# Nanobody variants against an Aliiroseovarius response regulator

Target, a response regulator from Aliiroseovarius (possibly a single domain): MVTVVYVDDETVICDEVRDALSYLPCNAHVFDDSHDCWEFLEKCDGKVDVLIADLMMPKLNGAELIQLCLASFGGSIKYVLISGRMETGESIRRILPNLDRVMSKPIKTAEFAKIVEAAS

Starting nanobody, numbered sequentially along the chain: QVQLVESGGGLVQAGGSLRLSCAASGFTFNIQVAGWYRQAPGKEREFVAAIIWLSGSTYYADSVKGRFTISRDNAKNTVYLQMNSLKPEDTAVYYCAVYAVDRYNPRKSYTYWGQGTQVTVSS

The two are predicted to dock like this:
């Protein structure tokens, strides 16, 4: 079963994502704090299939979190970056070429289903 | 050819200090993140510290906060770990790792690991 990690500092969005992922065949872990997310990933030695991270988060932003994961766990995780603006997210892809996908908010349940299916 | 060479390990008494270095040689990559990890006999490797190369932002495991400091020298492609107030439970092989992007083809990236340096803290 696919393990999906989602992180976004907006708690309301995390609640919506948690609900959306509950309908999909995955083990979902949703965090509203990027440090909590990093702590989880460190403790499981990055043994997850997908990390979906919002770009704009305080302290440890989504791009920095993904870079830390690449250094710590290598390239086995599929990385999805979420940005409020697609142009900003694509600019980040030039710096982070290992991203599997860049997406813009709001994220529909069908997009989560595609991510889960591609990781299966 | 990329090589990461750790140095600075050794035997030290509890309460002492060591400074580890990890020099990246023989490659033309742009380092994005560098970090230190450690593994004691019979235990899983654990995260110690990391630095985001461009911003200089640092992250530490709770067990080393306030005692260890990670830093880097961009001109030398070298990352350091200053270890103060060492405890016997810090005894481990310390590994550096870097995530780097190819300078000539930025769509290529790699994670490299050093061979490790032994740190032994006696009581």
């Amino acid at each position: 079963m696919v393990t999906v990690v989602y992180v976004d500092d907006e708690t309301v969005i995390c609640d919506e994502v948690r609900d959306a992922l509950s309908y999909l065949p995955c083990n979902a872990h949703v965090f509203d704090d990027s440090h909590d997310c990093w702590e989880f990933l460190e403790k499981c030695d990055g043994k997850v299939d997908v990390l979906i991270a919002d770009l704009m988060m305080p302290k440890l932003n989504g791009a920095e979190l993904i870079q830390l994961c690449l250094a710590s766990f290598g390239g086995s995780i599929k990385y999805v970056l979420i940005s409020g603006r697609m142009e900003t997210g694509e600019s980040i892809r030039r710096i982070l070429p290992n991203l599997d996908r860049v997406m813009s908010k709001p994220i529909k349940t069908a997009e989560f289903a595609k991510i889960v299916e591609a990781a299966s | 050819q990329v090589q990461l060479v750790e140095s600075g390990g050794g035997l030290v008494q509890a309460g002492g200090s060591l400074r580890l270095s990890c020099a990246a040689s023989g490659f033309t990559f742009n380092i994005q993140v560098a970090g230190w990890y450690r593994q004691a006999p019979g235990k899983e490797r654990e995260f110690v510290a990391a630095i985001i190369w461009l911003s200089g932002s640092t992250y530490y495991a709770d067990s080393v906060k306030g005692r260890f400091t990670i830093s880097r020298d961009n001109a030398k492609n070298t990352v350091y770990l200053q270890m103060n107030s060492l405890k016997p439970e810090d005894t481990a092989v310390y590994y550096c790792a870097v995530y780097a992007v190819d300078r000539y083809n930025p769509r290529k990236s790699y994670t490299y690991w050093g061979q490790g340096t032994q740190v032994t803290v006696s009581s």

All structures and binding effects were predicted by computation, and none was measured experimentally.

## The CDR loops and the target helix around A71

The first variant combined V33T in CDR1 with Y99F in CDR3. Binder V33 had packed against target Q67 and A71, while binder Y99 lay on target L70 and A71 and hydrogen-bonded to target N98. Predicted affinity fell relative to the starting design, which remained the incumbent. No reliable pose emerged. Added polarity beside an alanine or loss of the tyrosine hydroxyl could have been responsible.

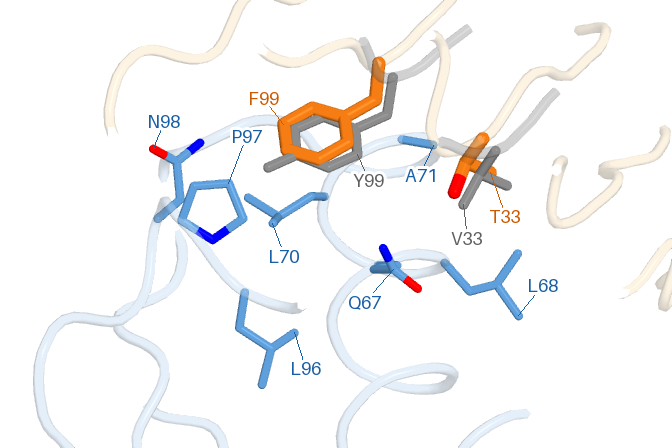
Y99F and V33T near target Q67, L70, A71 and N98, with old side chains in gray, new ones in orange and target residues in blue. Here and below, any dashes link polar atoms that lie close in one sampled model; only those that persist from model to model count as bonds in the text.

I52D and S109L replaced a CDR2 isoleucine resting on target E64 and a CDR3 serine hydrogen-bonded to target N98. This variant was expected to be a much weaker binder and was discarded. Its placement was uncertain, but aspartate may have been repelled by the glutamate, and a leucine side chain cannot form hydrogen bonds.

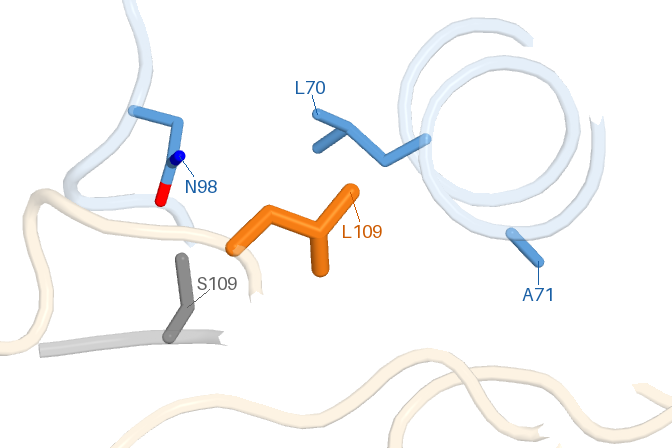
S109L near target L70, A71 and N98.

Y59F, A97M and Y99D were introduced together. In the binder, Y59 had packed on target L60, A97 had grazed target A71, and Y99 had contacted target L70, A71 and N98. The set was predicted to be strongly deleterious. With no dependable model of the complex, one plausible cause was the exchange of an aromatic ring for a charge against nonpolar L70 and A71.

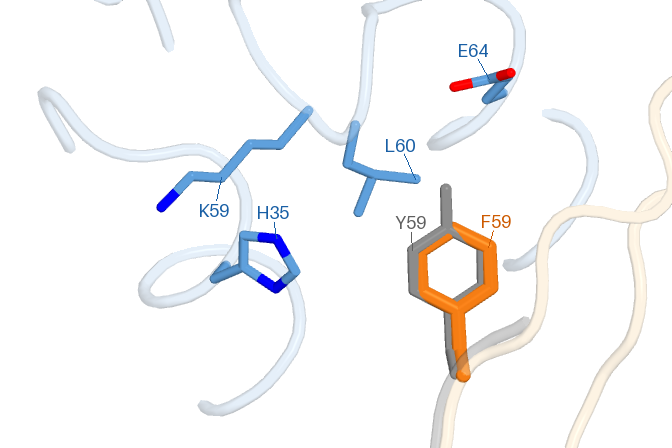
Y59F near target H35, K59, L60 and E64.

The single replacement A50D altered a CDR2 alanine in marginal contact with target L68. Predicted affinity dropped, and the incumbent stood. The variant could not be positioned with confidence; a carboxylate beside leucine would probably lose its hydration without gaining a polar partner.

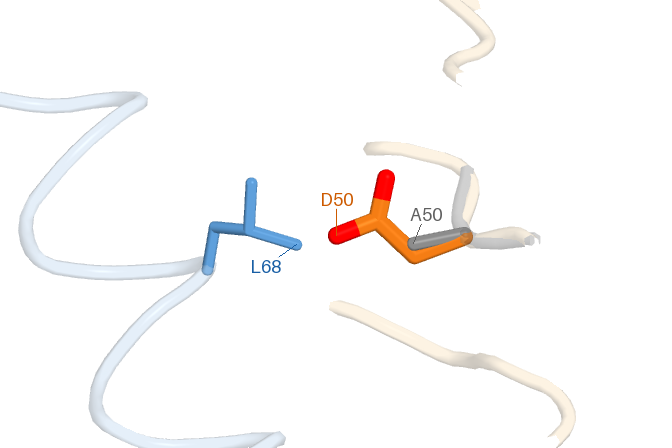
A50D beside target L68.

V33T was next combined with Y99L and T111V. Binder V33 and Y99 both touched target A71, as did binder T111, which also hydrogen-bonded to the backbone of target L70. A far weaker binder was expected, and no convincing pose was found. Valine resembles threonine in shape but lacks its hydroxyl, and leucine lacks both the ring and the hydroxyl of tyrosine, so packing and polar contacts may both have suffered.

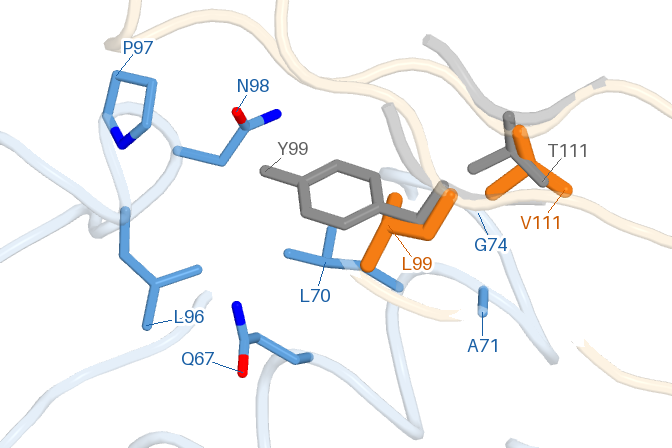
Y99L and T111V near target L70, A71 and N98.

A97I and Y99G enlarged the binder alanine that skimmed target A71 and removed the tyrosine side chain covering target L70 and A71. The pair was predicted to be deleterious, leaving the starting design in place. Although the binding mode was unresolved, isoleucine seemed unlikely to make up for the missing ring.

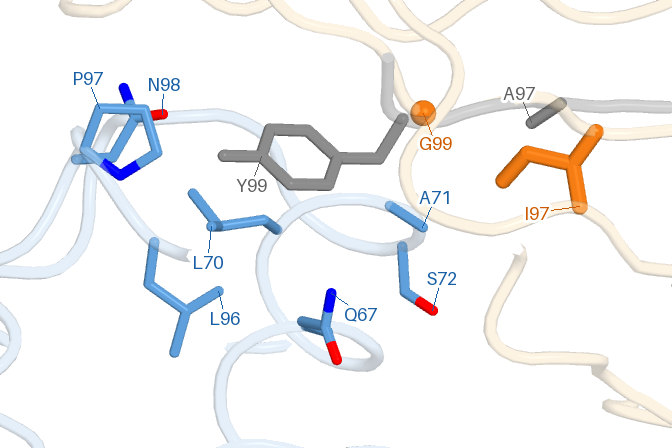
Y99G and A97I near target L70, A71, S72 and N98.

## CDR3 and the target loop around N98

A97M, R107L and S109N all lay in CDR3. The original alanine and arginine made only glancing contact with target A71 and P97, respectively, and the serine hydrogen-bonded to target N98. Predicted affinity rose, and this variant became the incumbent. Binder M97 now packed on target A71, L107 remained peripheral, and N109 kept the bond to target N98. Binder T111 gained a hydrogen bond to the backbone of target A71. The flexible methionine may have filled spare room over the alanine, although no replacement was tested alone.

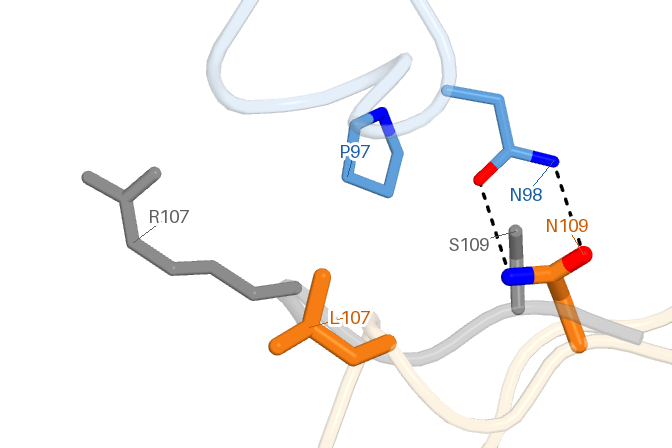
S109N and R107L near target P97 and N98.

S57F and L107F placed rings where a CDR2 serine had hydrogen-bonded to target E64 and a CDR3 leucine had brushed target P97. The combination was predicted to be roughly neutral and was not retained. In a shifted pose, binder F57 packed on target K59, while F107 found no stable partner. Binder Y37, I52 and Y99 gained packing on target S72, L60 and Q67, respectively, and binder D62 moved away from the like-charged target E39. However, binder Q32 lost its hydrogen bond to target Q67, and binder V33 left target A71. These gains and losses may have cancelled.

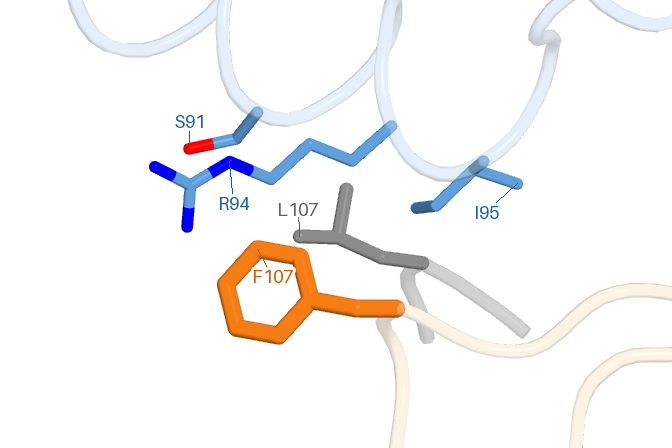
L107F with target S91, R94 and I95.

N109S and T111Q changed the binder residues hydrogen-bonded to target N98 and the backbone of target A71, respectively. Predicted affinity fell sharply, and no trustworthy pose was obtained. Serine had already bonded to N98 in the starting design, which made the glutamine the likelier cause.

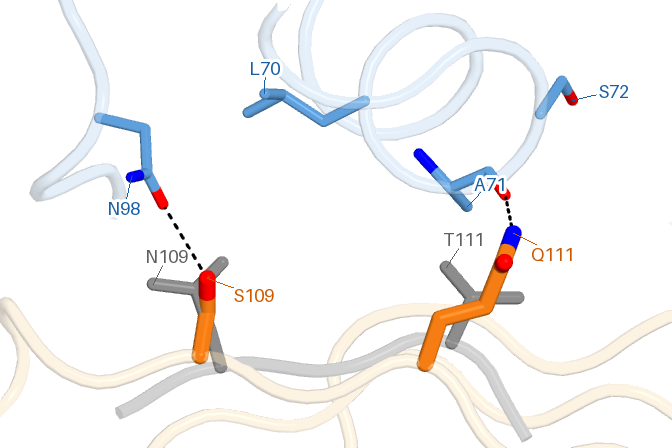
T111Q and N109S near target L70, A71, S72 and N98.

T111Q was then made alone in the incumbent, whose threonine bonded to the backbone of target A71. It was predicted to be strongly deleterious, again without a well-defined complex, so this replacement could account for the preceding result. Glutamine is also polar, but it was probably too long for a position so close to the target backbone.

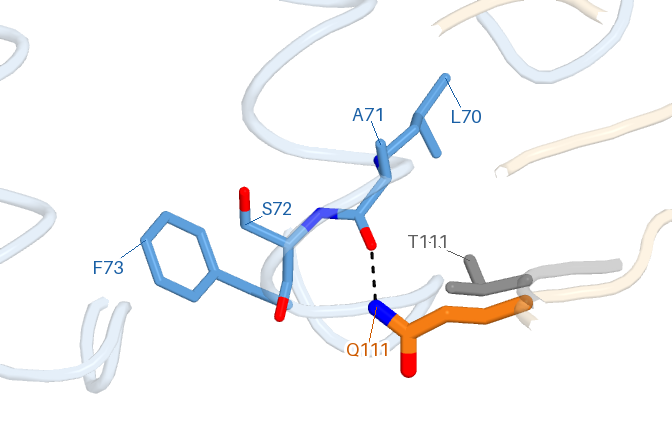
T111Q near target L70, A71, S72 and F73.

## CDR2 and the target surface around L60

Y59W replaced a binder tyrosine that, in the incumbent, packed on target H35 and L60 and hydrogen-bonded to target E64. The variant was expected to be a stronger binder and was carried forward. The tryptophan spread across target S34, H35, W38, K59, L60 and L68, and binder D62 gained a hydrogen bond to target H35. Wider coverage of this partly aromatic, partly aliphatic surface apparently outweighed the lost bond to E64.

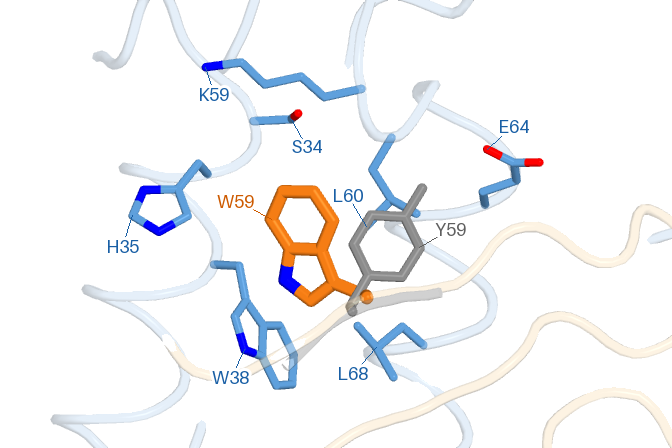
Y59W among target S34, H35, W38, K59, L60 and L68.

The reversions W59Y and N109S were combined with Y99F. Binder W59 had covered the patch around target W38 and L60, N109 had bonded to target N98, and Y99 had rested on target L70 and A71. Predicted affinity fell steeply, and the incumbent was kept. The pose was indeterminate. Giving up the tryptophan probably contributed, and the missing hydroxyl at binder position 99 may have added to the loss.

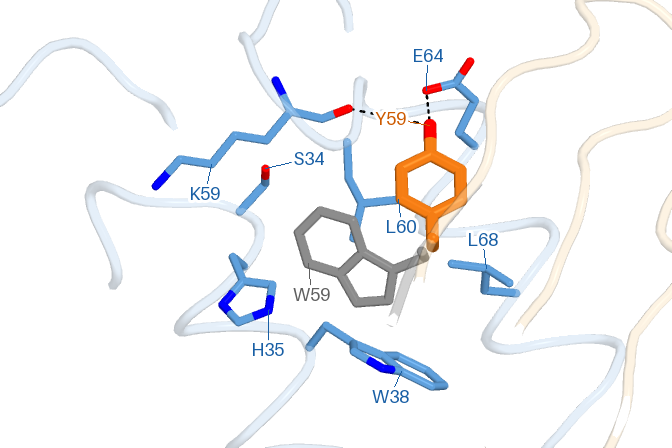
W59Y among target H35, W38, K59, L60 and E64.

V33M, I52Y and M97L altered binder residues packed along one target helix: V33 on Q67 and A71, I52 on E64 and Q67, and M97 on A71. This variant was expected to be a considerably weaker binder and was set aside. It had no credible placement, so crowding by the larger side chains at positions 33 and 52 remained only a possibility.

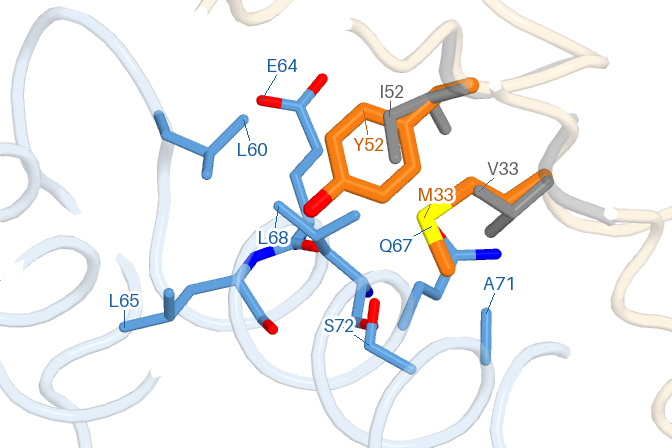
I52Y and V33M near target L60, E64, Q67, L68 and A71.

S57F was paired with M97R and Y99I. The binder serine had bonded to target E64, the methionine had packed on target A71, and the tyrosine on target L70 and A71. The replacements were predicted to be highly deleterious and yielded no settled pose. Because S57F had appeared in a neutral variant, the new charge beside A71 and the loss of the tyrosine were the more plausible causes.

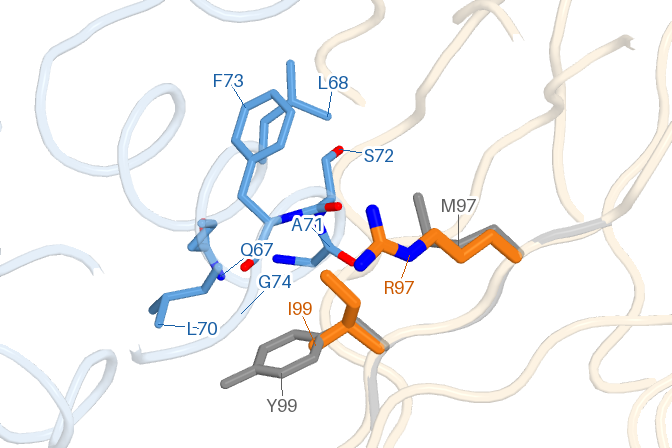
M97R and Y99I near target Q67, L70, A71 and S72.

I52F and N109G replaced the binder isoleucine on target E64 and Q67 and the asparagine bonded to target N98. Predicted affinity increased, and both were kept. Binder F52 extended its packing to target L60 and L68, while G109 bonded to target N98 through its backbone. Binder Q32 switched its hydrogen bond from target Q67 to the backbone of target I95, and binder F47 reached target L68. Binder V33 lost contact with target A71, and binder S55 lost a bond to target E64. Contact between the ring and the leucines may have driven the gain, but the two replacements were not separated.

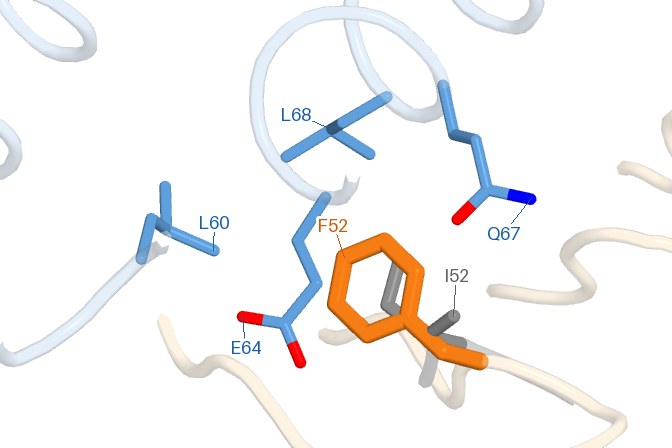
I52F among target L60, E64, Q67 and L68.

## The interface as a whole

The best design carried I52F, Y59W, A97M, R107L and S109G. It was expected to be a much stronger binder than the starting nanobody, and its interface was modelled with confidence.

Final sequence: QVQLVESGGGLVQAGGSLRLSCAASGFTFNIQVAGWYRQAPGKEREFVAAIFWLSGSTWYADSVKGRFTISRDNAKNTVYLQMNSLKPEDTAVYYCMVYAVDRYNPLKGYTYWGQGTQVTVSS

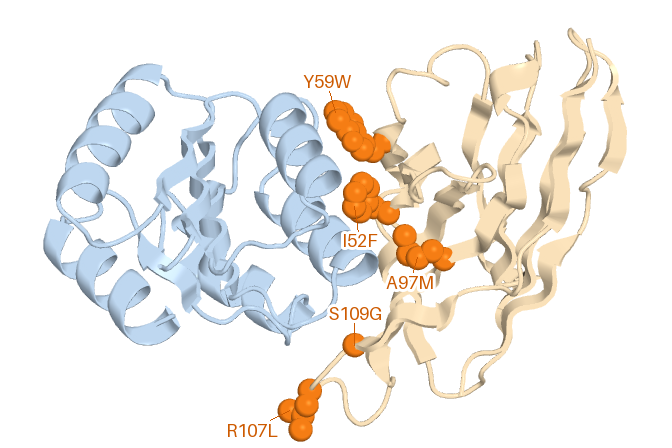
The final complex, with the target in pale blue, the binder in pale orange and side chains that differ from the start as orange spheres.

The predictions favored large aromatic side chains over the target surface formed by H35, W38, L60 and L68. Binder W59 had the most direct support, with F52 and framework F47 alongside it. Around target L70 and A71, they favored binder M97, Y99 and the short, hydroxyl-bearing T111. Every variant lacking Y99 had lower predicted affinity, although each also carried other replacements.

Binder position 109 could bond to target N98 as serine, asparagine or glycine, whereas position 107 made little contact. The final model also held hydrogen bonds from binder Q32, Y37, S57 and D62 to target I95, S72, E64 and H35, respectively, and a salt bridge between binder R45 and target D45.

The clearest replacements to avoid were aspartate at binder position 50 and glutamine at 111, each predicted to be deleterious alone. Charges at binder positions 52, 97 and 99 also appeared unfavorable, though only in combinations.